# Substitutions in an antibody Fv against a Microbacteriaceae DNA-binding protein

Target, a DNA-binding protein from Microbacteriaceae: MSTQALFTLREIAEQLSIPYEVVRDNVYAGRWPHSKFSERTRRMSAEDVERVRAMTHHEPSDPTRSEAHQRTKRMRELLRAV

Starting Fv, with heavy chain (HC) and light chain (LC) each numbered sequentially: VH: QVQLQESGPGLVKPSETLSLTCTVSGGSVNSRDHSWGWIRQPPGKGLEWIGSILAREYIYYNPSLKSRVTISVDTSKNQFSLKMNSMTAADTAVYYCARVDIFIGDDDDGDDSYAWLYWGQGTLVTVSS VL: QSALTQPPSVSGAPGQRVAISCTGSSANSDDSDYVHWYQQLPRTAPKLLIYGGSNRPSGVPDRFSGSQSGTSASLVITGLQPEDEADYFCQSYDHSESRYVFGTGTKVTVL

Computed backbone of the complex, before any changes:
């Protein structure tokens, strides 16, 4: 059912304890799931936030030089635009 | 009122590293609400954004410069800095430090504007042997 | 390319109207952001002139106006005065790269 509340991107930034600009860039770049009501009106549901939490989760691992390093590197790249 | 002042050498030899510092007064570089950045302008040419740091920890670089640029913050001195490796004559420019300010809109998330309101005076850096 | 396109120069006599275009190459419909304008007088730092497409900061005369539609923005100076002779830059933001993009710059000459 689609009765779940939608949050503003500023509310999402507060929930995630990150700057609004980080949320804005990931939403406007199409990297994060959201609802687009107009060019400058974007909202996220609790389900969208949980998908973002899953996307950005870093699992601590014993360092083998290959797969653990590559997973960590990819996750950090998802959180940074450089 | 926030004021920014660039400092560093005006002359750098080819292949060496530029190191510039921006001293902030009338505000805190530690603010989580601002981006602080470096913008350069070759003589007689346009402005090029070098990089910026948001909330003291999110660092963004111009992709064309990324491999040789580092931006850092020293909160104890209320400063942020630029290092640029492997300087060439093409890097001769006036270097500005600046702060992005928020201009709050009437609507929801997308109406706020973020513009470079506070600029240092600029410092000319010449790369020559 | 990462620069916004502006005419290299425009000119007008005192009292006339000049317009400066700013055209972005960001064709992504999800990457729409405001354009800002800066005035740079000779040998000085840039000064914010217009923000958010059309807003003037305190102290900027109302003969400066901006507008924005789609991928294009425009700065208009009416009642052109000798002190308006300067370089003018537009600037936008690329959300995909978290990158600030300046225009190529326009020299305004007052005849």
């Amino acid at each position: 059912m689609s009765t779940q509340a939608l949050f503003t991107l500023r509310e999402i930034a507060e929930q995630l304890s990150i700057p609004y600009e980080v949320v804005r860039d990931n939403v406007y770049a199409g990297r994060w799931p959201h609802s687009k009501f107009s060019e400058r009106t974007r909202r996220m549901s609790a389900e969208d936030v949980e998908r973002v939490r899953a996307m950005t989760h870093h699992e601590p691992s014993d360092p083998t030089r290959s797969e653990a390093h590559q997973r960590t590197k990819r996750m950090r790249e998802l959180l940074r635009a450089v | 009122q926030v004021q920014l002042q660039e400092s560093g050498p005006g002359l750098v030899k080819p292949s060496e590293t530029l190191s510039l510092t921006c001293t902030v007064s009338g505000g805190s570089v530690n603010s989580r609400d601002h981006s602080w950045g470096w913008i350069r302008q070759p003589p007689g040419k346009g402005l090029e954004w070098i990089g910026s740091i948001l909330a003291r920890e999110y660092i963004y670089y111009n992709p064309s410069l990324k491999s040789r640029v580092t931006i850092s913050v020293d909160t104890s001195k209320n400063q942020f800095s630029l290092k640029m490796n492997s300087m060439t004559a093409a890097d001769t420019a006036v270097y500005y430090c600046a702060r992005v300010d928020i201009f709050i809109g009437d609507d929801d998330d997308g109406d706020d504007s973020y513009a470079w309101l506070y600029w240092g005076q600029g410092t000319l850096v010449t790369v020559s042997s | 390319q990462s620069a916004l396109t502006q005419p290299p120069s425009v000119s007008g006599a005192p009292g006339q109207r000049v317009a400066i275009s700013c055209t972005g190459s960001s064709a992504n419909s999800d990457d729409s952001d405001y354009v800002h304008w800066y005035q740079q007088l000779p040998r000085t730092a840039p000064k914010l002139l217009i923000y958010g497409g059309s807003n003037r900061p305190s102290g900027v005369p109302d003969r400066f106006s901006g507008s924005q539609s789609g991928t294009s923005a425009s700065l208009v100076i009416t009642g052109l005065q000798p002190e308006d002779e300067a370089d003018y830059f537009c600037q936008s933001y690329d959300h995909s790269e978290s990158r600030y993009v300046f225009g190529t710059g326009t020299k305004v000459t007052v005849l």

All structures and binding outcomes here are computed predictions, not experimental measurements.

## Trial 1: HC I102->V

HC I102, in CDR-H3, grazes target E21. Shortening it to valine is predicted to be neutral, so the starting Fv remains the working design. Valine brushes target R10 instead, and LC S32 gains a backbone hydrogen bond to target R40. The missing methyl group probably contributes little here.

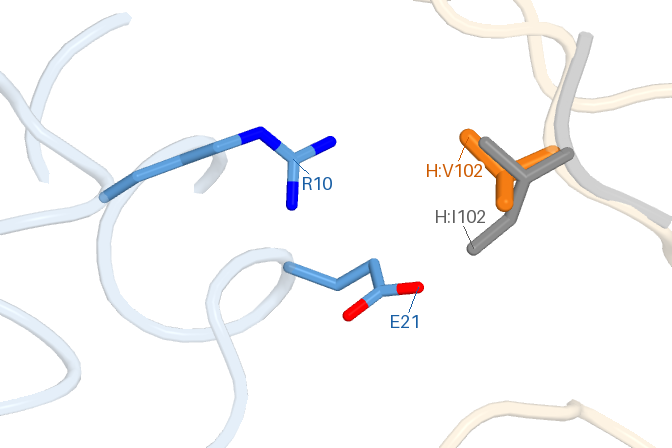
HC I102->V with target R10 and E21, showing the old side chain in gray, the new in orange and target residues in blue. Throughout, dashed lines are the polar contacts of just the one model drawn; the description keeps to bonds found in a majority of the models.

## Trial 2: HC Y58->F

HC Y58, in CDR-H2, rests against target P19 and V22. Removing its hydroxyl leaves predicted binding about the same, and tyrosine stays. Phenylalanine touches the same residues, suggesting that the ring supplies this nonpolar contact.

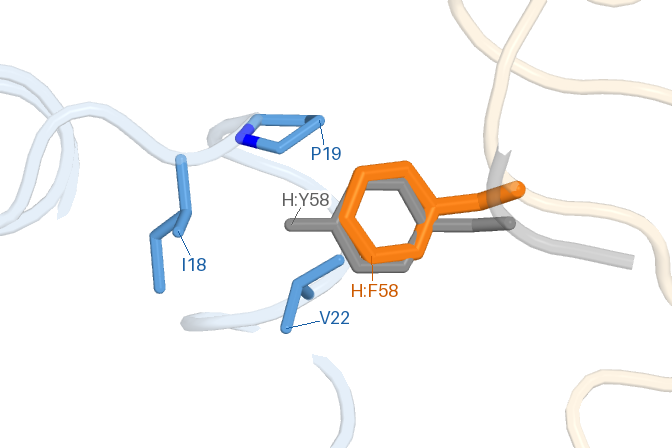
HC Y58->F with target I18, P19 and V22.

## Trial 3: HC and LC with LC H95->L

LC H95, in CDR-L3, lies against R24, D25 and Y28 of a target helix and hydrogen-bonds to D25. The leucine variant is predicted to bind more weakly and is dropped. It has no reliable modelled pose, but leucine's inability to hydrogen-bond to D25 is a plausible cause.

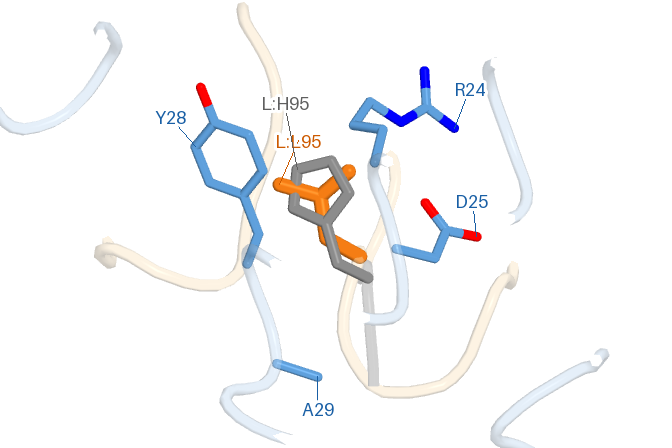
LC H95->L with target R24, D25, Y28 and A29.

## Trial 4: HC D109->Y + LC N55->K + LC Y93->K

HC D109, in CDR-H3, skims target R43, while LC N55, in CDR-L2, has no consistent target contact. LC Y93, in CDR-L3, leans on target D25 and hydrogen-bonds to it. Together the substitutions give a predicted gain and enter the working design.

LC K93 forms salt bridges with target E21 and D25, the backbone of HC Y109 hydrogen-bonds to target R43, and LC K55 still makes no lasting contact. HC D111 adds contact with target T41, HC Y114 hydrogen-bonds to target D25, and LC H95 trades target R24 for A29. Lysine between acidic side chains is an appealing explanation, but no substitution can be credited individually.

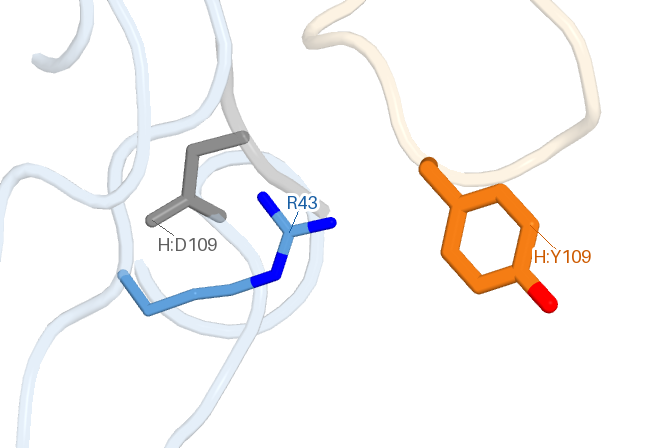
HC D109->Y with target R43, the old binder overlaid on the new pose.

## Trial 5: HC D108->E + HC D111->G + LC Y100->G

In CDR-H3, HC D108 has no persistent target contact, whereas HC D111 nestles against target L9, Y28, R40 and T41. It also forms a salt bridge with R43 and hydrogen bonds to Y28 and the backbone of R40 and R42. LC Y100, in CDR-L3, hydrogen-bonds to target E21.

The combination brings a large predicted loss and is discarded. No dependable pose emerges. Removing the HC D111 and LC Y100 side chains probably costs important polar contacts, though the effects cannot be separated.

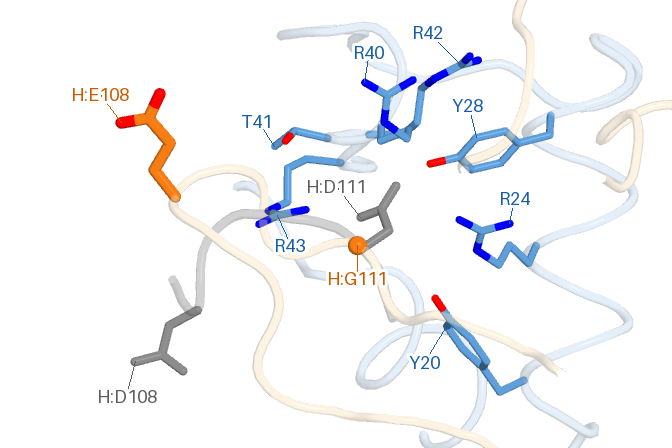
HC D111->G and HC D108->E overlaid on the earlier pose, with target Y20, R24, Y28 and R40 to R43.

## Trial 6: HC S35->P + HC G110->D + LC S96->K

HC S35, in CDR-H1, hydrogen-bonds to target E21, and HC G110, in CDR-H3, lightly touches target R40 and T41. The backbone of LC S96, in CDR-L3, hydrogen-bonds to target R31. This variant is predicted to bind much more weakly and is set aside.

HC D110 contacts target L9, Y28, T41 and R42, and LC K96 keeps the backbone bond while reaching target A29. However, HC P35 only grazes target E21, and HC L54 loses contact with it. The hydrogen bonds from HC Y109 to target R43 and HC D111 to target Y28 also disappear. The new contacts may come at the expense of better ones.

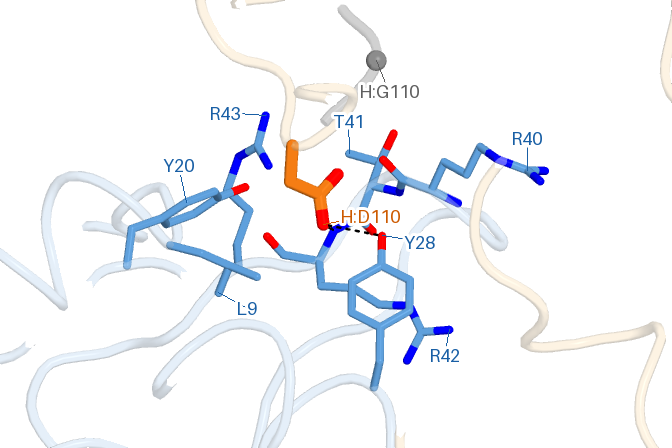
HC G110->D with target L9, Y20, Y28 and R40 to R43, the old binder overlaid on the new pose.

## Trial 7: LC S98->R

LC S98, in CDR-L3, hydrogen-bonds to target D25. Arginine is predicted to be strongly deleterious, so serine stays. The variant cannot be placed with confidence. Although its charge complements D25, arginine may be too long for a spot that serine already reaches.

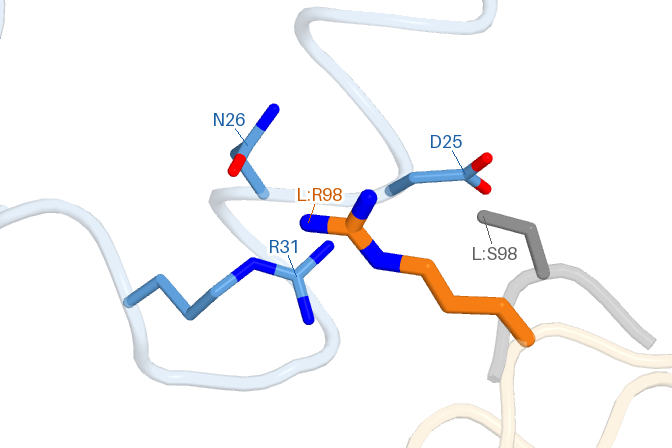
LC S98->R overlaid on the earlier pose, with target D25, N26 and R31.

## Trial 8: LC H95->F

LC H95 now lies against target D25, Y28 and A29, still hydrogen-bonded to D25. Phenylalanine produces a predicted loss and is not kept. It preserves the packing and adds target R24, but cannot make the hydrogen bond. HC Y109 and Y114 also lose their bonds to target R43 and D25, respectively. Together with the leucine result, this suggests that histidine's polarity matters.

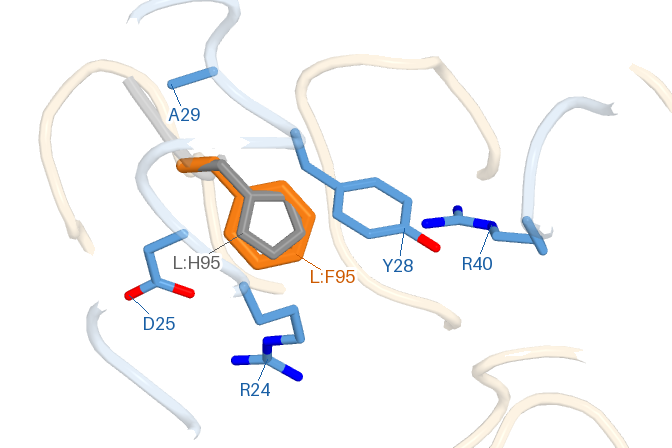
LC H95->F with target R24, D25, Y28, A29 and R40.

## Trial 9: HC S35->H + HC Y109->Q + LC Y34->W

HC S35 hydrogen-bonds to target E21, the HC Y109 backbone bonds to target R43, and LC Y34, in CDR-L1, rests on target R40. Predicted binding is far weaker with these substitutions, and none is retained.

HC H35 still bonds to target E21, and LC W34 still meets target R40. HC Q109 has no stable contact, HC L54 loses target E21, and HC Y60 picks up target A81. Larger side chains may shift the fit, but the cause is unresolved.

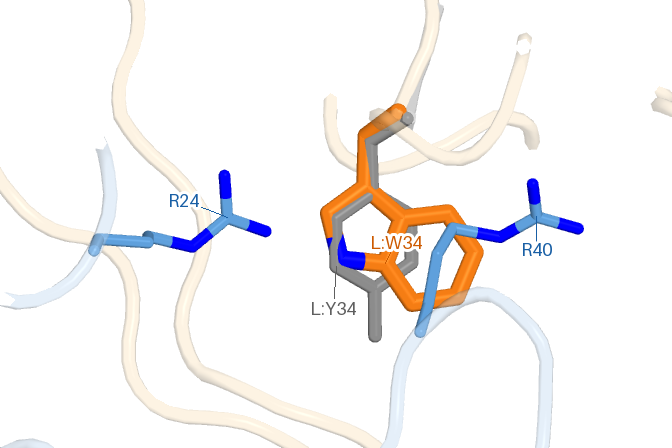
LC Y34->W with target R24 and R40.

## Trial 10: HC Y109->T

HC Y109 engages R43, on a target strand, through its backbone. Threonine causes a large predicted loss, so tyrosine stays. That bond survives, but HC D111 loses its backbone pairing with target R40 and its contact with T41. HC Y114 switches its hydrogen bond from target D25 to the E21 backbone, and LC D33 gains one to target R40. Threonine's branching near the backbone may reshape CDR-H3.

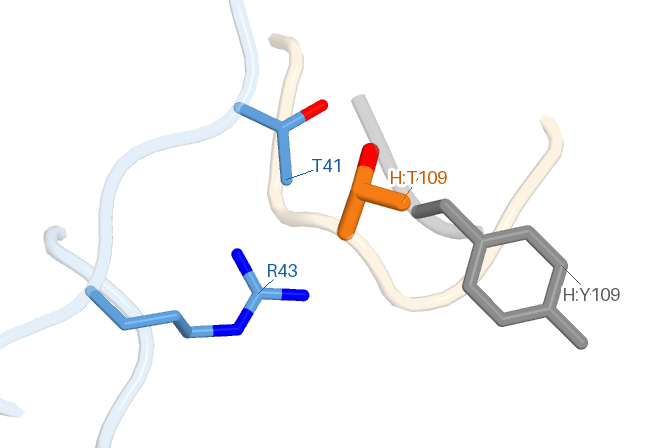
HC Y109->T with target T41 and R43.

## Trial 11: LC S29->Q

LC S29, in CDR-L1, makes no regular contact with the target. The glutamine variant is predicted to bind far more weakly and is dropped. Its pose is uncertain, and the contacts offer no explanation.

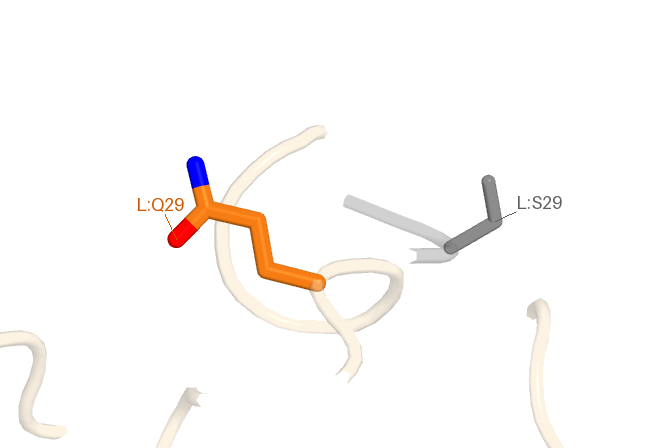
LC S29->Q overlaid on the earlier pose, with no target residue near enough to draw.

## Trial 12: HC S113->P

HC S113, in CDR-H3, just brushes target R24. Proline is predicted to be beneficial and joins the working design. It touches R24 equally lightly, while HC I104 gains contact with target R10 and HC Y109 loses its bond to target R43. Proline restricts the backbone, so it may hold the loop in a favorable shape.

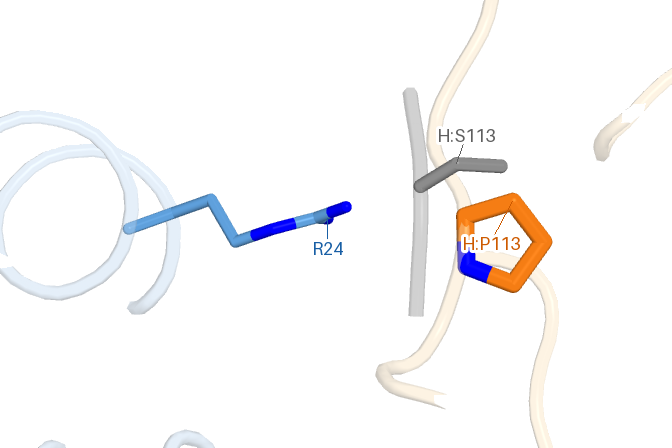
HC S113->P with target R24.

## Trial 13: HC Y58->F

HC Y58 still rests on target P19 and V22, now in a design carrying the substitutions from trials 4 and 12. This time phenylalanine is predicted to bind more tightly and is carried forward. Its contacts are unchanged, and the HC Y109 backbone bond to target R43 returns. A nonpolar ring suits this patch, but the local contacts do not explain why the same substitution was neutral earlier.

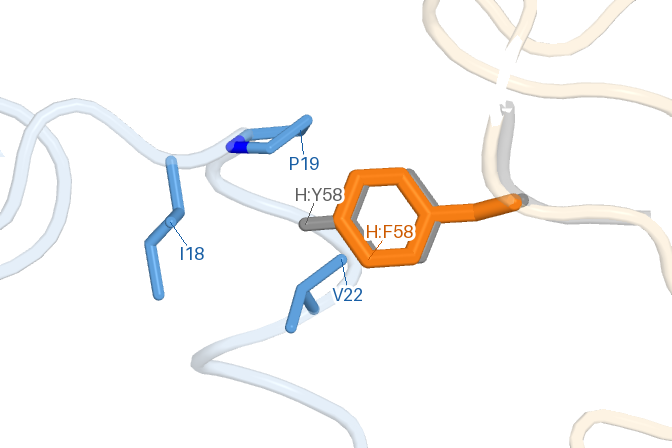
HC Y58->F with target I18, P19 and V22.

## Trial 14: HC Y109->G

HC Y109 again bonds to target R43 through its backbone. Glycine is predicted to be neutral, and the working design keeps tyrosine. The bond persists, and HC Y114 adds contact with target Y20. The ring seems dispensable in this design, so threonine's earlier loss may reflect its branched shape.

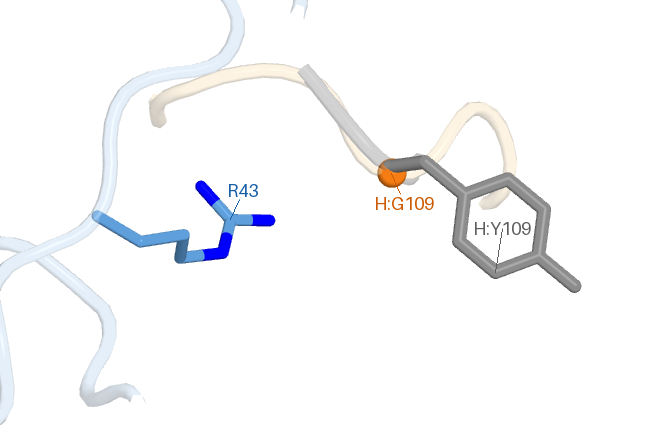
HC Y109->G with target R43.

## Trial 15: HC R32->Y

HC R32, in CDR-H1, has only glancing contact with target P19. Tyrosine is predicted to be deleterious and is not adopted. It lies against target S17, I18 and P19 and hydrogen-bonds to the S17 backbone, while HC Y114 bonds to target D25. These added contacts leave the predicted loss unexplained.

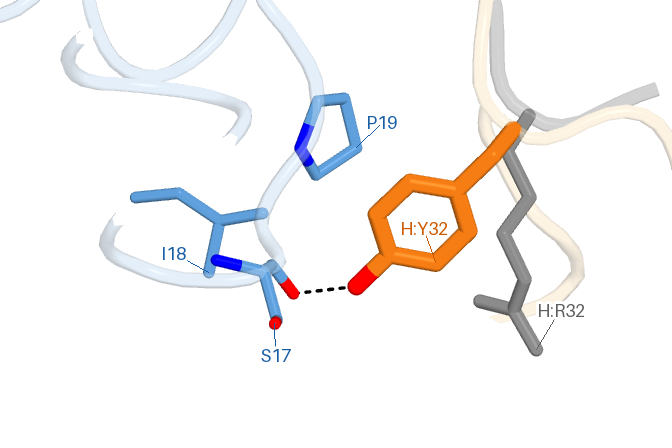
HC R32->Y with target S17, I18 and P19.

## The final design

The best design, from trial 13, carries HC Y58->F + HC D109->Y + HC S113->P + LC N55->K + LC Y93->K. It is predicted to bind far more tightly than the starting Fv, with a confidently modelled interface.

Final sequences: VH: QVQLQESGPGLVKPSETLSLTCTVSGGSVNSRDHSWGWIRQPPGKGLEWIGSILAREFIYYNPSLKSRVTISVDTSKNQFSLKMNSMTAADTAVYYCARVDIFIGDDDYGDDPYAWLYWGQGTLVTVSS VL: QSALTQPPSVSGAPGQRVAISCTGSSANSDDSDYVHWYQQLPRTAPKLLIYGGSKRPSGVPDRFSGSQSGTSASLVITGLQPEDEADYFCQSKDHSESRYVFGTGTKVTVL

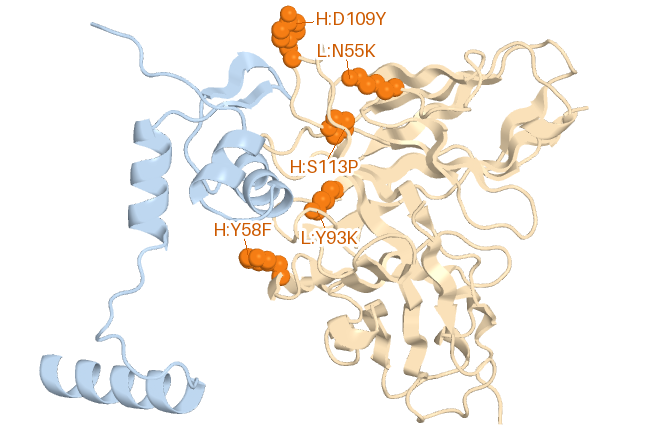
The final complex, with the target pale blue, the binder pale orange and side chains that differ from the start as orange spheres.

## What this target wants

The predictions favor positive and polar partners for the target's acidic E21 and D25. LC K93 bridges both, HC S35 and LC Y100 hydrogen-bond to E21, and LC H95 and S98 hydrogen-bond to D25.

The target's arginines pair with aspartates: R43 with HC D111, R10 with HC D112 and R24 with LC D33. HC D111 also ties target Y28 to the backbone around R40 and R42. Nonpolar side chains suit target P19, where HC L54 and F58 sit, with F58 also covering target V22. Within CDR-H3, proline is favored at HC 113, while HC 109 accepts tyrosine or glycine.

The predictions argue against nonpolar replacements for LC H95, arginine at LC 98, threonine at HC 109, glutamine at LC 29 and tyrosine at HC 32. Changes to HC S35, HC D111 and LC Y100 also warrant caution, although they were tested only in combinations. Throughout, preserving the polar network appears to matter more than adding contacts.